# Reading a nanobody interface with a pentapeptide repeat protein

The target is a pentapeptide repeat protein from Nitrospirota, possibly one domain of a longer chain.

Target sequence: MENTKPPAIGLRISNDPMYRLLREGCIKEFNVKRAGGEAVDLTRCDLRGLDLRGLETDGLDFSECYFRQADLRGIDFRNAKLEGASINAAKISGAYFPIELSASEIELSLLHGTRMRYQPKP

Starting nanobody (VHH): QVQLQESGGGLVQSGGSLRLSCAASRNILSFNAMGWYRQAPGNQRELVASILRSGFIHYVDSVKGRFTISRDIAENTVYLQMNSLNPEDTAVYYCKGLIYYSHKVYEYWGKGTQVTVSS

Predicted starting complex, target first:
Amino acid sequence: MENTKPPAIGLRISNDPMYRLLREGCIKEFNVKRAGGEAVDLTRCDLRGLDLRGLETDGLDFSECYFRQADLRGIDFRNAKLEGASINAAKISGAYFPIELSASEIELSLLHGTRMRYQPKP
Amino acid sequence: QVQLQESGGGLVQSGGSLRLSCAASRNILSFNAMGWYRQAPGNQRELVASILRSGFIHYVDSVKGRFTISRDIAENTVYLQMNSLNPEDTAVYYCKGLIYYSHKVYEYWGKGTQVTVSS
């Protein structure tokens, strides 16, 4: 079943050139431009089905992104924001997740497509 | 207040080596990226090498194999080891630190250090 939101209440439509690099599979170019100081807002973006392996995520905000069926293997998300993102059926072996996400939240999102919630701080 | 201070520049003969240092006034891992840039007279400032907080390193093609970027976290210092220098490497070298905040990038620059390579 397609996990598509209507435009009025769904994902943000982004014309950001950095987002387009991800859509086109240009992960190395994305990383180099990011290291050079290119700003990017990835919140609420559609990343479904993309092969993102090799992505440098430090300081990126993926809040409320859809990663359904994306290839996230080996990606280190520990210093990125993922609150509200969904990873239904994504490939995640070898990935690291922010400490705020419990294993249960990750598993529910992987299996059922729920939006992942951060644990409250102690 | 963020401050970056370069040192180690000078005059060197072609084929020689120099090591540049960039001392930061704060923990260098608080920057999401740090890098070295250079500007020769009449040219635009260009990237030489960068290092992400993760340790990912990028060099421009003209310096690959000759230059090495590194850092000493305990000393809050980033280095650029420059070997096999040639006159085309003559420039003012700048240290840059980047902080990513939300969807913005904040740049912090040192004042630069002159490197002159004689033939």

Both chains are numbered sequentially, without an antibody numbering scheme. The target site comprises a helical stretch (N31, V32, R34, A35, G36) and loops rich in acidic residues (G37, E38, A39, V40, D41, T43, E56, D58, G59, D61).

Every structure and every effect on binding described here is computed rather than measured. Each mutant is compared with the reference, the best design so far, which at first is the starting nanobody.

## 1. What does L98E do?

The binder's L98, in CDR3, rests against target G37. Glutamate here gives a predicted loss.

E98 finds no lasting contact and the nanobody shifts. Binder N32, L47 and S50 gain contacts, but H58 leaves target V32, and K96 and Y100 lose their hydrogen bonds to the target backbone. A charge probably suits the surface at G37 less well than leucine does.

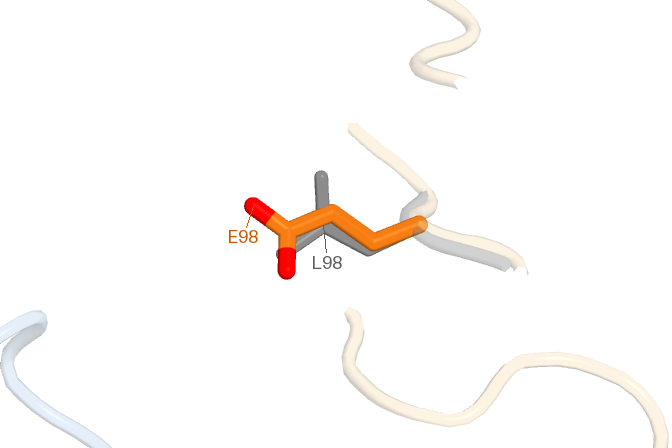
L98E, with the old binder laid onto the new pose, the old side chain gray and the new one orange; target residues, blue in other close-ups, are too distant to be drawn. Here and below, any dashes link polar atoms that lie close in one sampled model; a bond that most other predictions lack is treated as absent in the text.

## 2. How does S54R fare?

In CDR2, the binder's S54 hydrogen-bonds to target E56. Arginine is strongly disfavored by the calculation.

The nanobody can no longer be placed reliably. Although arginine complements an acidic surface in charge, it may be too long to replace serine's close-range bond.

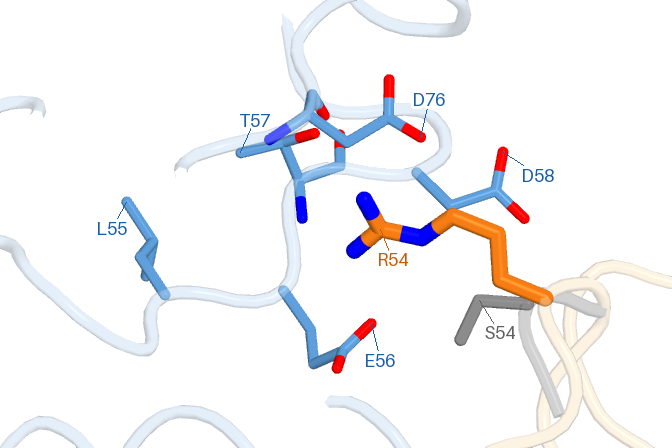
S54R laid onto the reference pose, near target E56, T57 and D58.

## 3. What follows from V105W?

The binder's V105, in CDR3, touches target G37 and A39. With tryptophan, the modelled interface deteriorates sharply.

No dependable binding arrangement emerges. The large ring may not fit where valine lies against these small residues.

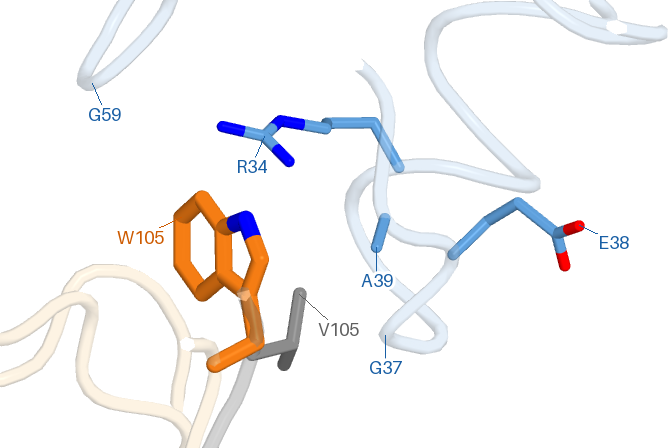
V105W overlaid on the reference pose, beside target G37, E38 and A39.

## 4. What is the effect of Y100K?

The binder's Y100, also in CDR3, lies against target R34 and G59 and hydrogen-bonds to the R34 backbone. Lysine brings a large predicted loss.

The nanobody's position becomes uncertain. Losing the broad ring is a plausible cause, perhaps compounded by a positive charge near R34.

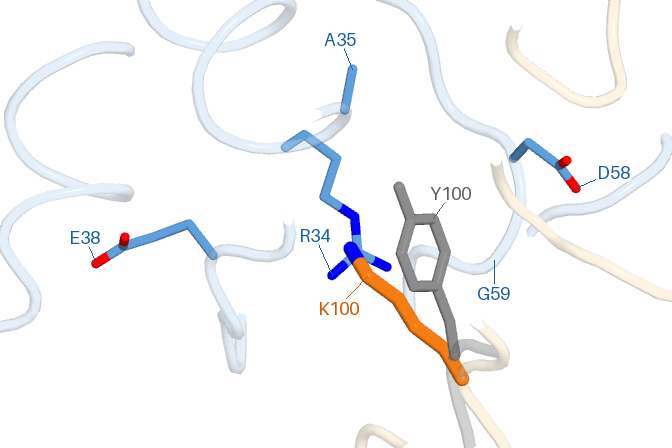
Y100K laid onto the reference pose, with target R34, D58 and G59.

## 5. What happens with S54D?

Aspartate replaces the binder serine that bonds to target E56. This is expected to hurt badly.

The model finds no convincing placement. Aspartate is fairly short, but it normally cannot donate a side-chain hydrogen bond, and its charge probably repels E56.

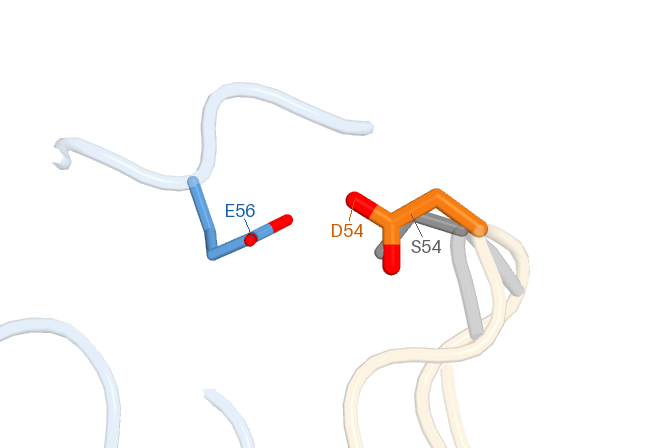
S54D overlaid on the reference pose, next to target E56.

## 6. How does Y100V compare?

Valine replaces the binder tyrosine that meets target R34 and G59. The calculation heavily disfavors it.

Again, no trustworthy pose remains. Hydrophobic character alone seems insufficient, as valine lacks the ring's reach and flat face.

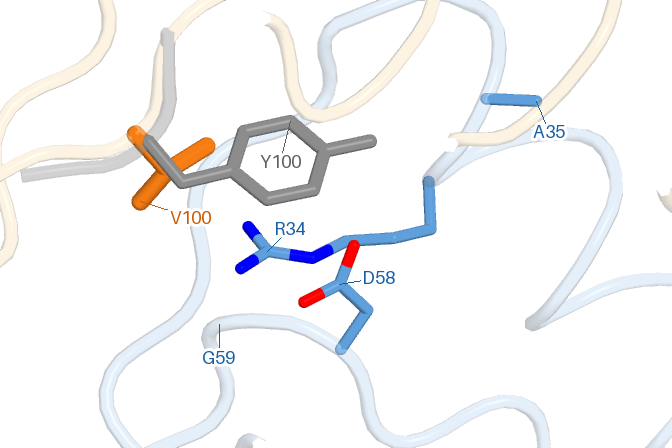
Y100V laid onto the reference pose, near target R34 and G59.

## 7. What does H58V do?

The binder's H58, in CDR2, touches V32 on the target helix. With valine, the modelled interface improves, and this mutant becomes the reference.

V58 contacts both V32 and A35. Binder Y37 and S50 also gain hydrogen bonds to the backbone of target G36 and A35, respectively. A compact nonpolar side chain likely suits this hydrophobic patch and lets its neighbors settle against the helix.

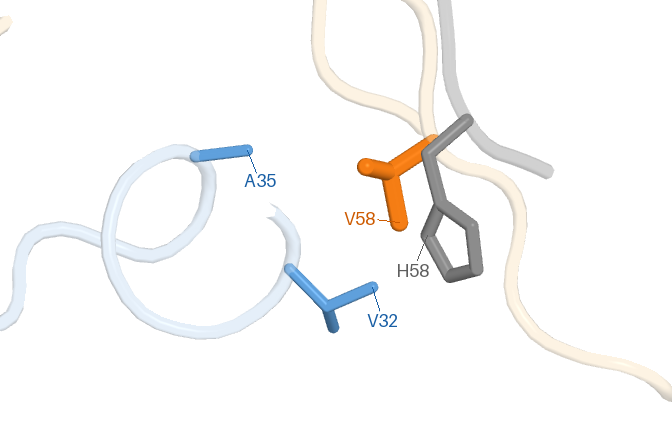
H58V beside target V32 and A35.

## 8. What follows from L52A?

In the reference, now carrying H58V, L52 of CDR2 sits against target A35 and E56. Alanine produces a predicted loss.

A52 has no persistent partner, and a new contact between binder H103 and target T43 does not make up the difference. Leucine's length appears necessary to reach both helix and loop.

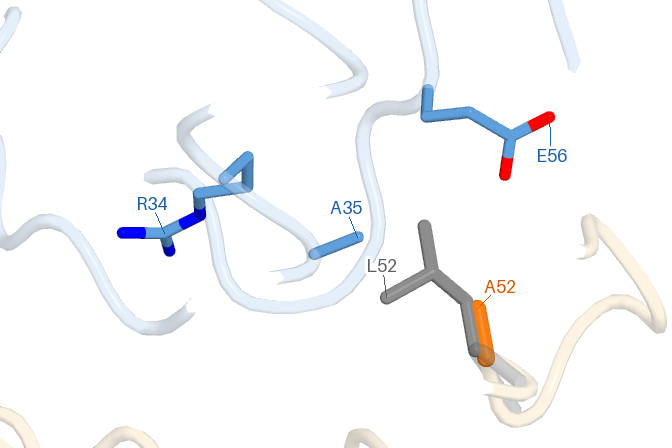
L52A with target R34, A35 and E56.

## 9. How does R53P fare?

The binder's R53, in CDR2, lies along target D58 and forms a salt bridge with it. Proline is disfavored by the calculation.

P53 still touches D58 but cannot pair with its charge. That probably explains the result, though proline may also constrain the loop.

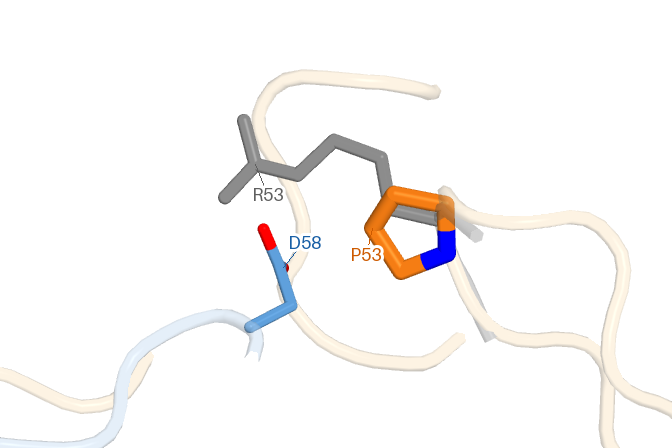
R53P next to target D58.

## 10. What happens with S54G?

Glycine removes the binder hydroxyl that bonds to target E56. The change is expected to hurt.

G54 makes no stable contact. The penalty is milder than those seen earlier for arginine and aspartate, suggesting that glycine forfeits a useful bond without adding bulk or repulsion.

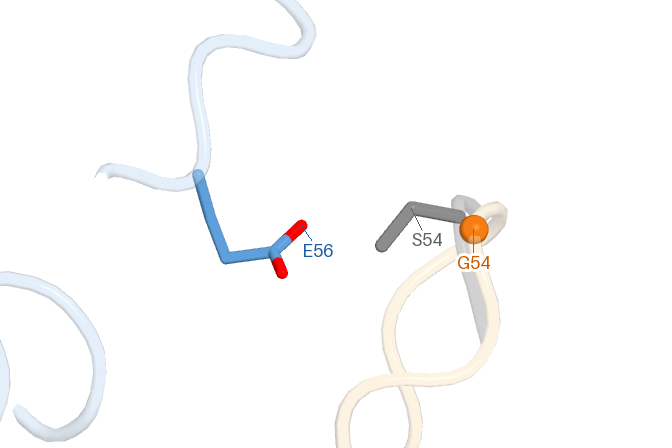
S54G next to target E56.

## 11. What is the effect of F56V?

In the reference, F56 of CDR2 contacts target N31 and E56. The predicted loss with valine is large.

V56 keeps E56 but no longer reaches N31. The aromatic ring seems to act as a bridge between the target's helix and loop.

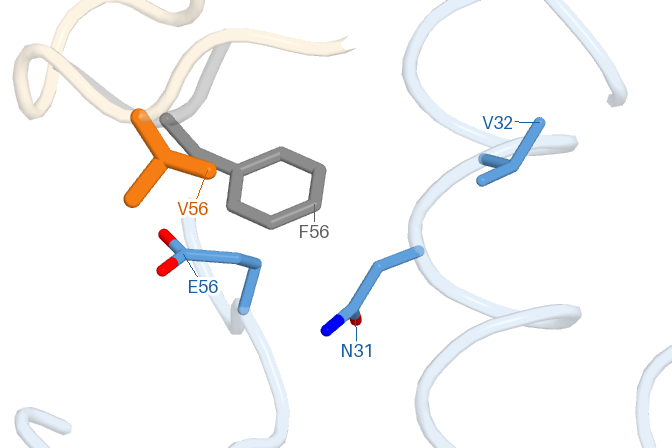
F56V with target N31, V32 and E56.

## 12. How does V58I compare?

The binder's V58 nestles against target V32 and A35, and isoleucine is one carbon larger. The modelled interface deteriorates.

I58 retains only V32. Binder Y37 and S50 lose their bonds to the target backbone, and F56 parts from target N31. Like histidine, isoleucine may be too large for close seating on the helix.

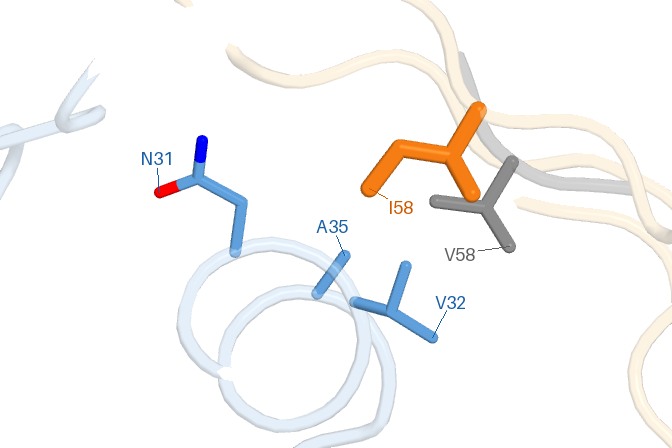
V58I with target N31, V32 and A35.

## 13. What does R53V do?

Valine replaces the binder arginine that pairs with target D58. The result is a predicted loss.

V53 stays in contact with D58, without the salt bridge. Since valine and proline both fall short, the missing charge pair is a likelier cause than anything peculiar to proline.

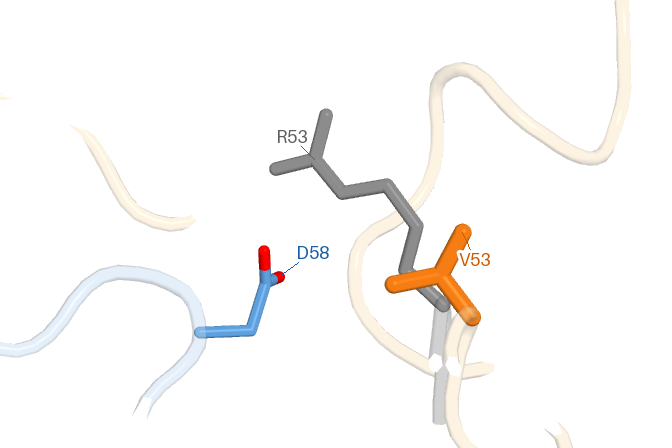
R53V beside target D58.

## 14. What follows from L98K?

Lysine puts a positive charge where the binder's L98 meets target G37. The calculation strongly disfavors this mutant.

No reliable pose is found. With both charges disfavored here, the position appears to prefer a nonpolar side chain, despite the acidic loops nearby.

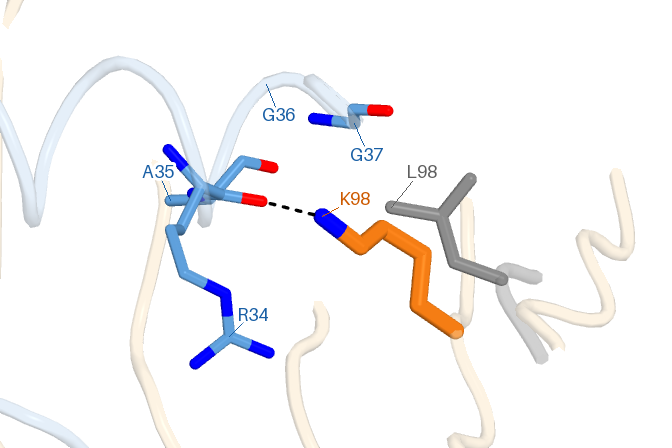
L98K laid onto the reference pose, near target R34, A35, G36 and G37.

## 15. How does Y100F fare?

The binder's Y100 contacts target R34 and G59 and bonds to the R34 backbone; phenylalanine lacks only its hydroxyl. The mutation gives a predicted gain and joins H58V in the reference.

F100 keeps both partners without the hydrogen bond, and binder K96 also loses its bond to the backbone of target G36. Taken with the lysine and valine mutants, this suggests that the ring matters most. The contacts do not explain the gain itself.

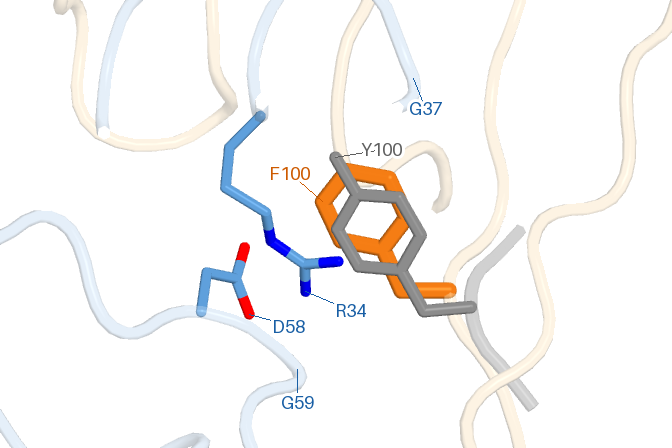
Y100F with target R34, G37, D58 and G59.

## 16. What happens with F100P?

Proline replaces the binder phenylalanine lying against target R34 and G59. The modelled interface deteriorates severely, so F100 stays.

The nanobody has no well-defined placement. Loss of the aromatic face is again the likely cause, and proline may also distort CDR3.

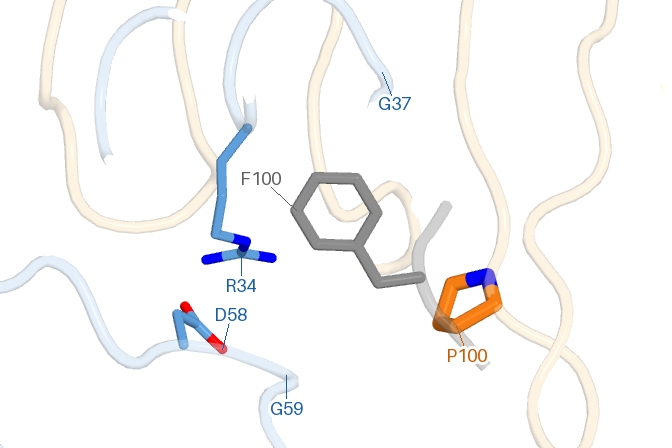
F100P overlaid on the reference pose, near target R34 and G59.

## The resulting design

The best design overall is H58V+Y100F, with a large predicted gain over the start and a confidently modelled interface.

Final sequence: QVQLQESGGGLVQSGGSLRLSCAASRNILSFNAMGWYRQAPGNQRELVASILRSGFIVYVDSVKGRFTISRDIAENTVYLQMNSLNPEDTAVYYCKGLIFYSHKVYEYWGKGTQVTVSS

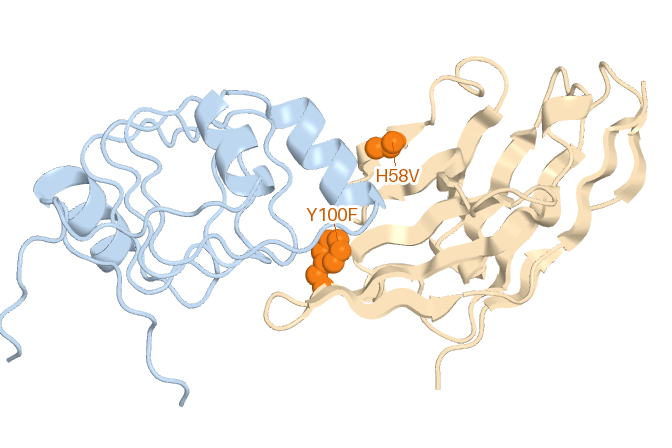
The whole final complex, with the target pale blue, the binder pale orange and the side chains changed by H58V+Y100F as orange spheres.

## What this target wants from a binder

Along the target helix, the predictions favor a close nonpolar fit. Valine at binder position 58 suits target V32 and A35, and comes with hydrogen bonds from binder Y37 and S50 to the helix backbone. Binder L52 and F56 each span from the helix to target E56, and shortening either is disfavored, especially F56.

At the acidic loop, the predictions favor specific polar partners: a small hydrogen-bond donor, S54, for target E56, and a positive R53 for target D58. Binder N32 also bonds to D58 in the final model.

In CDR3, they favor an aromatic ring at 100 against target R34 and G59, with phenylalanine ahead of tyrosine, and the modest aliphatic side chains L98 and V105 around target G37. Binder H103 contacts target D41 and D61, but its alternatives are untested.

The calculations argue against charge at binder positions 54 and 98, glycine at 54, losing the salt bridge at 53, extra bulk at 58 or 105, and giving up the ring at 56 or 100.